The antibody Fv covered a broad surface of Streptomyces avermitilis orotate phosphoribosyltransferase, taking in short strands, two loops rich in serine and threonine, a lysine-bearing loop and neighbouring helices. All structures and binding effects described here were computed, not measured.

Target: MDDVRGALLQQIKDKAVVHGKVTLSSGLEADYYVDLRRITLDGEAAPLVGQVLLDLTADLDFDAVGGLTMGADPVAAAMLHAAAARGRRLDAFVVRKAAKAHGLQRRVEGPEIKGRRVLVVEDTSTTGGSPLTAVEAVREAGAEVVGVATIVDRATGAAEKIEAGAGVPYRFAYDKDELGLD

Starting Fv: VH: EVQLVESGGGLVQPGRSLRLSCTASGFTLIFADISWVRQAPGKGLEWVAEIEGYFKFYHTEYAESVKGRFTISRDDSKSIVYLQMNSLRTEDTALYYCTRFPGEEVGIFPPDDLGKDVWGKGTTVTVSS VL: DIQMTQSPSSVSASVGDRVTITCRASQSVTDWLNWYQQKPGKAPKLLIYAADKLQSGVPSRFSGSGSGTDFTLTISSLQPEDFASYFCQQDLWPPYTFGGGTKVEME

Structure prediction before any mutation:
Amino acid sequence: MDDVRGALLQQIKDKAVVHGKVTLSSGLEADYYVDLRRITLDGEAAPLVGQVLLDLTADLDFDAVGGLTMGADPVAAAMLHAAAARGRRLDAFVVRKAAKAHGLQRRVEGPEIKGRRVLVVEDTSTTGGSPLTAVEAVREAGAEVVGVATIVDRATGAAEKIEAGAGVPYRFAYDKDELGLD
Amino acid sequence: EVQLVESGGGLVQPGRSLRLSCTASGFTLIFADISWVRQAPGKGLEWVAEIEGYFKFYHTEYAESVKGRFTISRDDSKSIVYLQMNSLRTEDTALYYCTRFPGEEVGIFPPDDLGKDVWGKGTTVTVSS
Amino acid sequence: DIQMTQSPSSVSASVGDRVTITCRASQSVTDWLNWYQQKPGKAPKLLIYAADKLQSGVPSRFSGSGSGTDFTLTISSLQPEDFASYFCQQDLWPPYTFGGGTKVEME
Repeated sequence: MDDVRGALLQQIKDKAVVHGKVTLSSGLEADYYVDLRRITLDGEAAPLVGQVLLDLTADLDFDAVGGLTMGADPVAAAMLHAAAARGRRLDAFVVRKAAKAHGLQRRVEGPEIKGRRVLVVEDTSTTGGSPLTAVEAVREAGAEVVGVATIVDRATGAAEKIEAGAGVPYRFAYDKDELGLD
Repeated sequence: EVQLVESGGGLVQPGRSLRLSCTASGFTLIFADISWVRQAPGKGLEWVAEIEGYFKFYHTEYAESVKGRFTISRDDSKSIVYLQMNSLRTEDTALYYCTRFPGEEVGIFPPDDLGKDVWGKGTTVTVSS
Repeated sequence: DIQMTQSPSSVSASVGDRVTITCRASQSVTDWLNWYQQKPGKAPKLLIYAADKLQSGVPSRFSGSGSGTDFTLTISSLQPEDFASYFCQQDLWPPYTFGGGTKVEME
């Protein structure tokens, strides 16, 4: 699996880094940004995402995977397909950001997760707020969250916030230093 | 320097329309979530609408009091966020601020720009016969 | 909608006083709670985000605490420039509602 992990890392470096002047919200300047959708929706890289994240979470016991739409959806689908190729049943689910004020609209879409053990995923982290929103919604739906996993960790303290706020392990496949940026 | 500048306010009759603009400078708008917040004379703050940035798929949300009448949009190439206000009512009279709410941004390297609070000075909308 | 109930609506205080303002959410907002200061004729200014994180440039006499539904803003020793209105806001679920505000005024 080191070969698959190395291949995905190269795909991220080749496809997800977008060069160009960016003035950050702080006013600081950068000459690139990273857009992981260029690999999670890429026909060559997306299958590798599924394989890498299944390996990353091999010690966790879950039978469904999902997260906050729309960044998580391709990641969860990639894991579902990779699991099927290994002879494992893994369902995916989608978490919506908000419910309607008067609707009976559920925040969690897809196969039923009540009473199940699930993994929450995202393509990248900042300080961990988006994954925590998904964790809360999944718990309200009656599922047990066994962990949170991301493709890239931005070294922003997401692990501490997620572990403290959700009480579960946080995993990531790559950190920003491995991408060789900055 | 990081700034948001509102424009487009004015005095209008009920039932008419206005379009507010929020012009951003000193940062790349495409990644930011921008909200409109209004304050009626002598009253508190009321969240009106939000448009999220590129990594959140430009998702929009509206307060129930304006849903169906107001539309938030963005033109990132011009660094402008718009609030189109149709079928205006007297209760829409307020000072309208645009703001970047504190929160988490995703998908950007280098390090995260957490918790940035940037508010414009506001633009006044008066809806009166 | 998540209602944000802020109390007191006003407080009279003197320079040097400890001032405590509370905010209650109608349902859990975890730590997604912000505090703002607003002076007459000015835009709001962020003081505290994520319930207890001090915004850059805000004096350390300001602090926030709480999680879930009950939150507190504390000014440990009131200064002349702190006479203003203060608002809480939940930032977890749209609509991102504000509390009704607390006016801190000179006794």

Numbering runs sequentially along each chain, without an antibody numbering scheme.

## Variant 1: light-chain 92

Light-chain leucine 92 to isoleucine seemed to enhance predicted affinity, making this the incumbent. Leucine had grazed target Thr133, and isoleucine grazed Glu136 on the same helix too, while heavy-chain Asp112 lost its salt bridge to target Arg154. These contacts did not explain the gain.

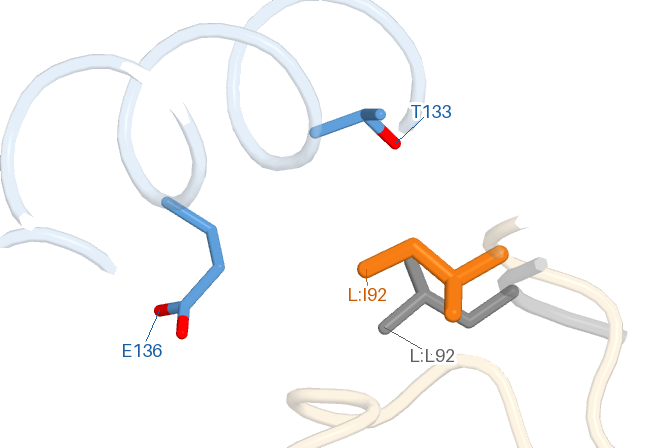
Light-chain leucine 92 (gray) to isoleucine (orange), with target Thr133 and Glu136 (blue). Only one of the repeated predictions is pictured each time, with dashes for its possible hydrogen bonds; only those that persist from model to model count as bonds in the text.

## Variant 2: across the heavy-chain loops

Note re heavy-chain phenylalanine 31 to methionine, plus tyrosine 54, glutamate 104 and valine 106 each to phenylalanine: predicted affinity weakened greatly. In the incumbent, Phe31 lay against target Val22 and Tyr33, and Val106 against target Thr124. Tyr54 and Glu104 hydrogen-bonded to target Asp35 and the Ser130 backbone, respectively. Phenylalanine can make neither bond, but the variant could not be placed reliably, and no single mutation could be blamed.

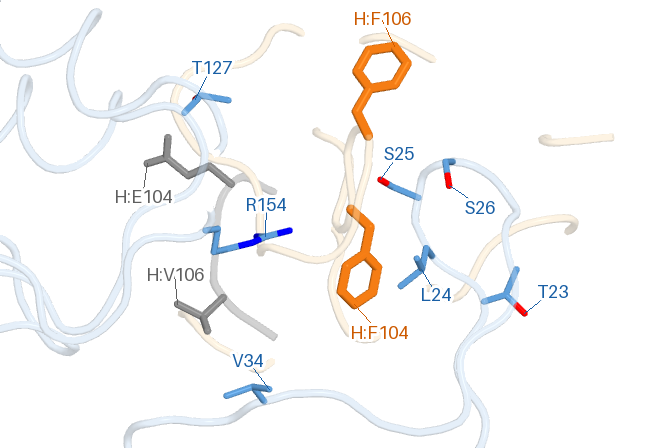
Heavy-chain glutamate 104 and valine 106 to phenylalanine, overlaid on the earlier pose near target Ser25, Thr127 and Arg154.

## Variant 3: light-chain 93

With light-chain tryptophan 93 to glutamate introduced, modelled affinity fell. The CDR-L3 indole had spanned target Lys97, Arg107, Thr133 and Ala137, whereas glutamate reached only Ala98. Despite its basic residues, this patch apparently preferred a broad ring to a complementary charge.

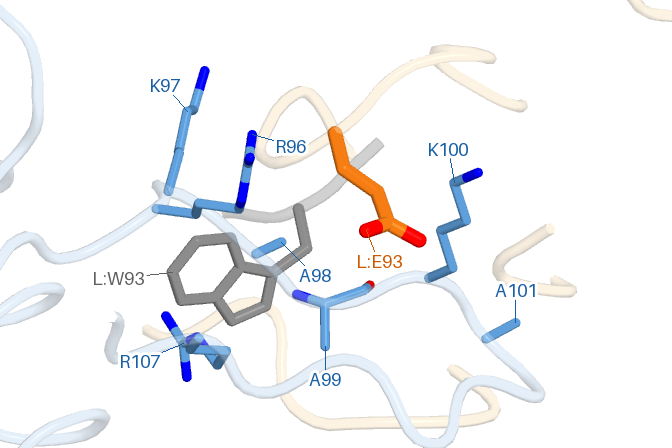
Light-chain tryptophan 93 to glutamate, with target Lys97, Ala98 and Arg107.

## Variant 4: light-chain 94

Light-chain proline 94 to tyrosine appeared to enhance computed affinity greatly and was carried forward. Proline had rested on target Ala98 and Ala99. Tyrosine packed against target Lys97 and Ala98 and formed a backbone-to-backbone hydrogen bond with Lys97. Proline lacks an amide hydrogen and restricts the loop, so the benefit may have come from the main chain as well as the ring. It came despite a lost salt bridge between heavy-chain Glu52 and target Lys97.

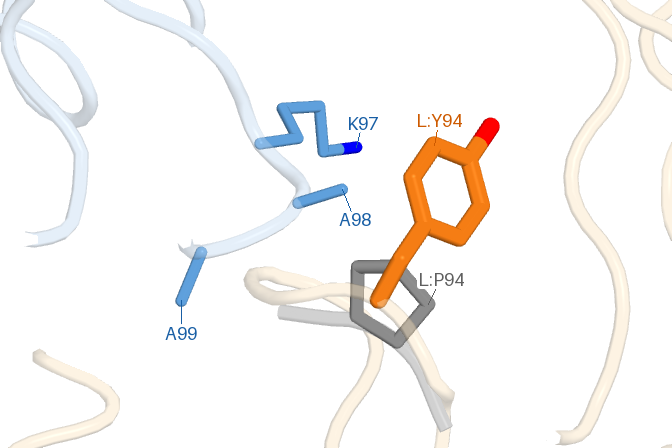
Light-chain proline 94 to tyrosine, with target Lys97, Ala98 and Ala99.

## Variant 5: light-chain 31

As for light-chain aspartate 31 to tryptophan, it sharply weakened predicted affinity. The CDR-L1 aspartate had only brushed target Lys161, while tryptophan covered Leu132, Lys161 and Gly165. However, light-chain Tyr94 lost its backbone bond. The bulk may have shifted the binder, besides removing a charge suited to the lysine.

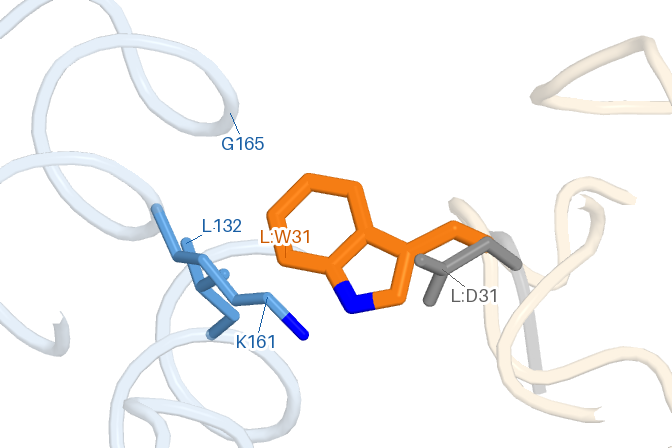
Light-chain aspartate 31 to tryptophan, with target Leu132, Lys161 and Gly165.

## Variant 6: heavy-chain 106

With heavy-chain valine 106 to proline in place, expected affinity held steady, and the incumbent stayed. Both residues merely skimmed target Arg154. Elsewhere, CDR-H3 traded two hydrogen bonds for new packing, perhaps an even exchange.

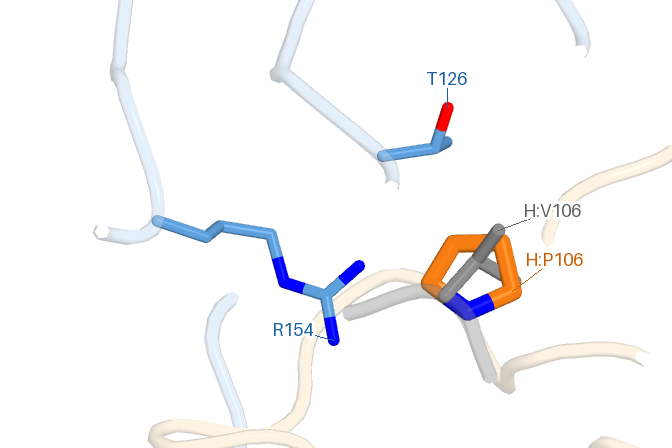
Heavy-chain valine 106 to proline, with target Thr126 and Arg154.

## Variant 7: CDR-H3, CDR-L1 and CDR-L3

Heavy-chain glycine 107 to methionine and proline 111 to valine, with light-chain threonine 30 to valine and isoleucine 92 to aspartate, seemed to diminish predicted affinity severely. Met107 found target Tyr33, position 111 moved from target Thr156 to Leu24 and Leu28, and Val30 added target Leu132. Asp92 swapped packing for a hydrogen bond to target Thr133, but sat near the like-charged Glu136. Repulsion and a rearranged CDR-H3 were both plausible causes, and neither was isolated.

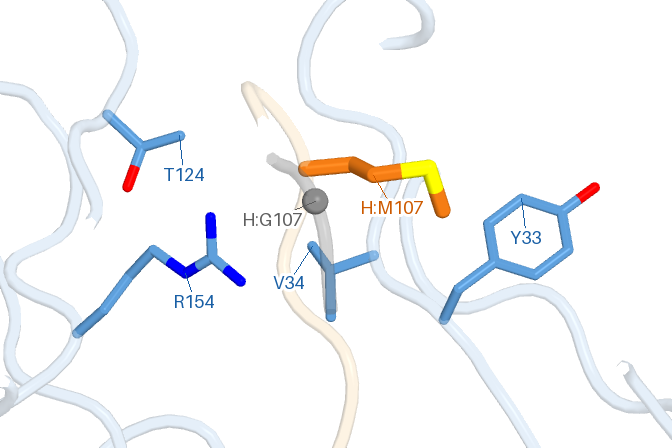
Heavy-chain glycine 107 to methionine, with target Tyr33, Val34 and Arg154.

## Variant 8: heavy-chain 113

Note re heavy-chain aspartate 113 to serine: modelled affinity was much weaker. Aspartate had lightly touched target Ser25 and Ser26, whereas serine kept no lasting contact. Other CDR-H3 residues lost hydrogen bonds to target Thr126 and Arg154, suggesting that the aspartate helped position the whole loop.

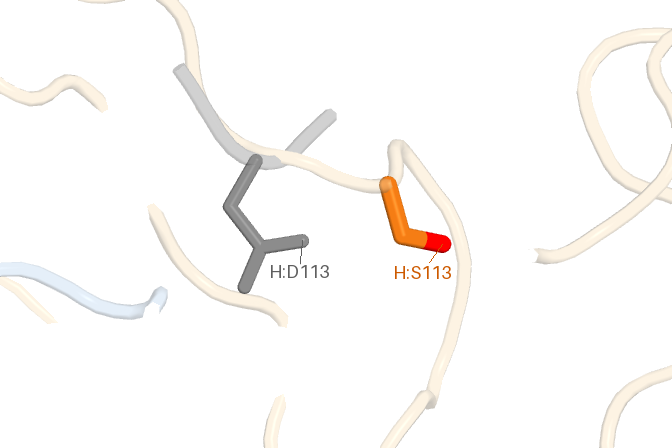
Heavy-chain aspartate 113 to serine, with the old binder overlaid on the new pose and no target residue near enough to draw.

## Variant 9: heavy-chain 28

With heavy-chain threonine 28 to valine introduced, computed affinity fell steeply. This CDR-H1 threonine had bonded to the backbone of target Thr23 through both its main chain and its side chain. Valine, similar in shape but lacking the hydroxyl, only packed there. The strand probably needed a polar partner.

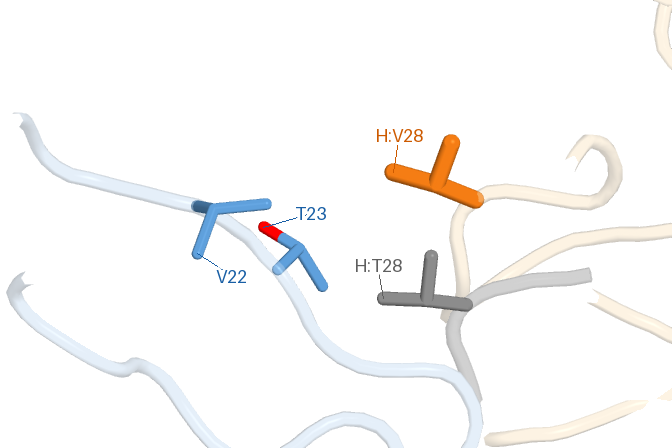
Heavy-chain threonine 28 to valine, with target Val22 and Thr23.

## Variant 10: CDR-H3 and CDR-L3

Heavy-chain valine 106 to proline, phenylalanine 109 to tyrosine and leucine 114 to tyrosine, with light-chain tyrosine 94 to alanine, appeared to diminish predicted affinity greatly. Pro106 met target Thr126, Tyr109 retained target Val34 and Arg154, and Tyr114 stayed on target Thr127. Ala94 lost the close packing and backbone bond to target Lys97. That hinted that simply being free of proline was insufficient, though the other mutations clouded the comparison.

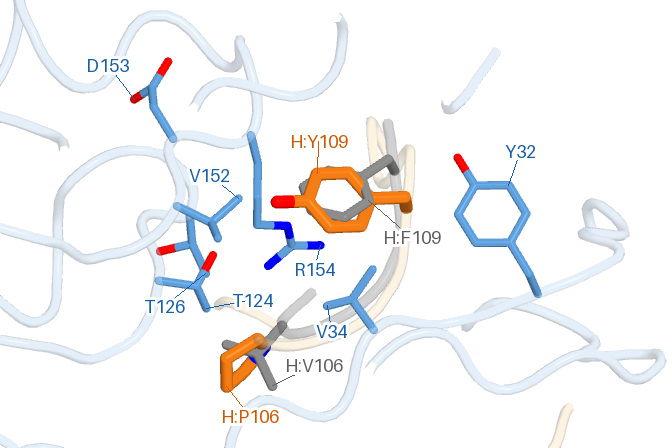
Heavy-chain phenylalanine 109 to tyrosine and valine 106 to proline, with target Tyr32, Val34, Thr126 and Arg154.

## Variant 11: CDR-H1, CDR-H3 and CDR-L1

As for heavy-chain alanine 32 to glutamine, valine 106 to glutamate and aspartate 112 to glycine, with light-chain threonine 30 to leucine, the set improved predicted affinity and became the incumbent. Gln32 newly brushed target Ser25, and position 106 shifted its light contact from target Arg154 to Ser130. Gly112 gave up packing on target Leu24 and a hydrogen bond to Ser26. Leu30 kept target Glu136 and added Leu132, a sensible hydrophobic pairing, but the credit belonged to the group.

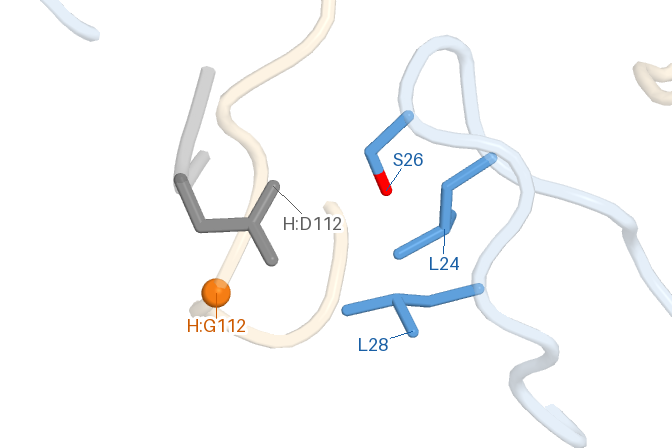
Heavy-chain aspartate 112 to glycine, with target Leu24, Ser26 and Leu28.

## Variant 12: heavy-chain 115

With heavy-chain glycine 115 to leucine added, modelled affinity held level, and the mutation was not kept. Glycine had made no consistent contact, and leucine scarcely reached target Ser25, presumably burying little surface.

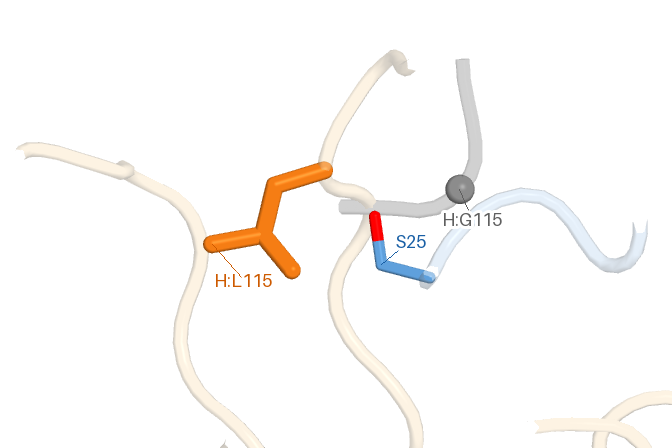
Heavy-chain glycine 115 to leucine near target Ser25, with the old binder overlaid on the new pose.

## Variant 13: heavy-chain 105

Heavy-chain glutamate 105 to aspartate seemed to leave computed affinity intact, so the incumbent stood. The shorter acid lost packing on target Ser25 and a main-chain bond to Thr126. It still hydrogen-bonded to Ser25, which may have sufficed.

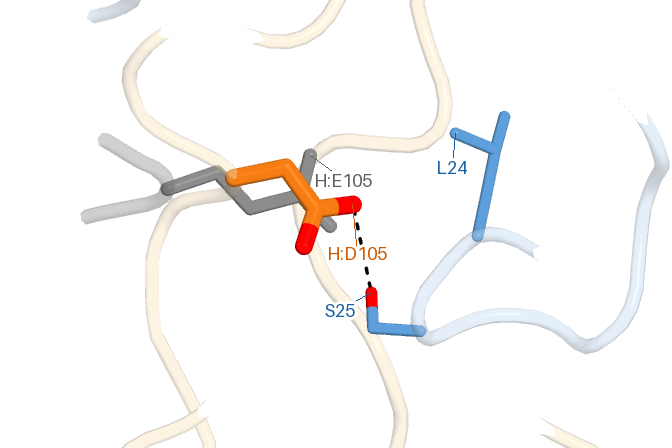
Heavy-chain glutamate 105 to aspartate, with target Leu24 and Ser25.

## Variant 14: heavy-chain 104

Note re heavy-chain glutamate 104 to aspartate: it left predicted affinity about as it was and was not adopted. Both acids packed against target Thr127 and bonded to its backbone and side chain, so length apparently mattered little.

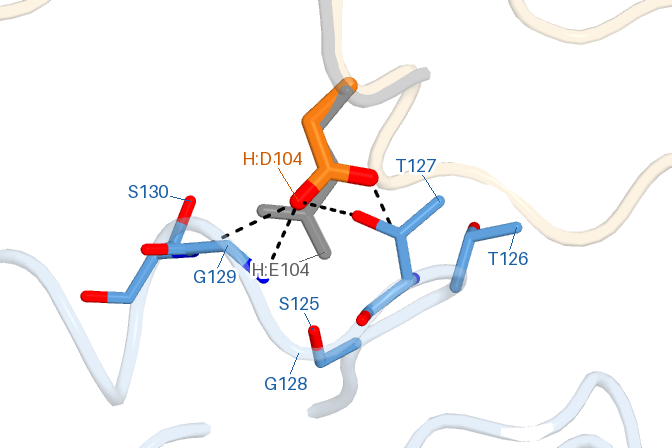
Heavy-chain glutamate 104 to aspartate, with the target stretch from Ser125 to Ser130.

## What the predictions favored

Variant 11 was best overall, with predicted binding far better than the start. It carried light-chain Leu30, Ile92 and Tyr94 and heavy-chain Gln32, Glu106 and Gly112.

Final Fv: VH: EVQLVESGGGLVQPGRSLRLSCTASGFTLIFQDISWVRQAPGKGLEWVAEIEGYFKFYHTEYAESVKGRFTISRDDSKSIVYLQMNSLRTEDTALYYCTRFPGEEEGIFPPGDLGKDVWGKGTTVTVSS VL: DIQMTQSPSSVSASVGDRVTITCRASQSVLDWLNWYQQKPGKAPKLLIYAADKLQSGVPSRFSGSGSGTDFTLTISSLQPEDFASYFCQQDIWYPYTFGGGTKVEME

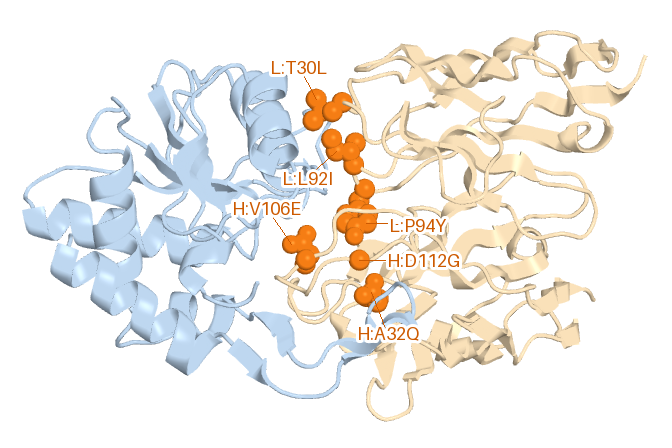
The final complex, with the target pale blue, the binder pale orange and side chains that differ from the start as orange spheres.

On the light chain, the predictions favored aliphatic residues at 30 and 92 against the target helix, tryptophan at 93, and tyrosine at 94 paired with the target Lys97 backbone. They also favored Asp31, which ended up salt-bridged to target Lys161.

On the heavy chain, they favored polar partners: Thr28 for target Thr23, Asp113 for target Ser25 and Ser26, and an acid of either length at 104 or 105. Heavy-chain Phe31, Tyr54, Phe55 and Phe57 covered the target around Tyr33, Asp35 and Arg37, though none was varied alone.

The predictions argued against removing the heavy-chain Thr28 hydroxyl or Asp113 carboxylate, placing tryptophan at light-chain 31, or putting an acid at light-chain 93 and, less certainly, 92.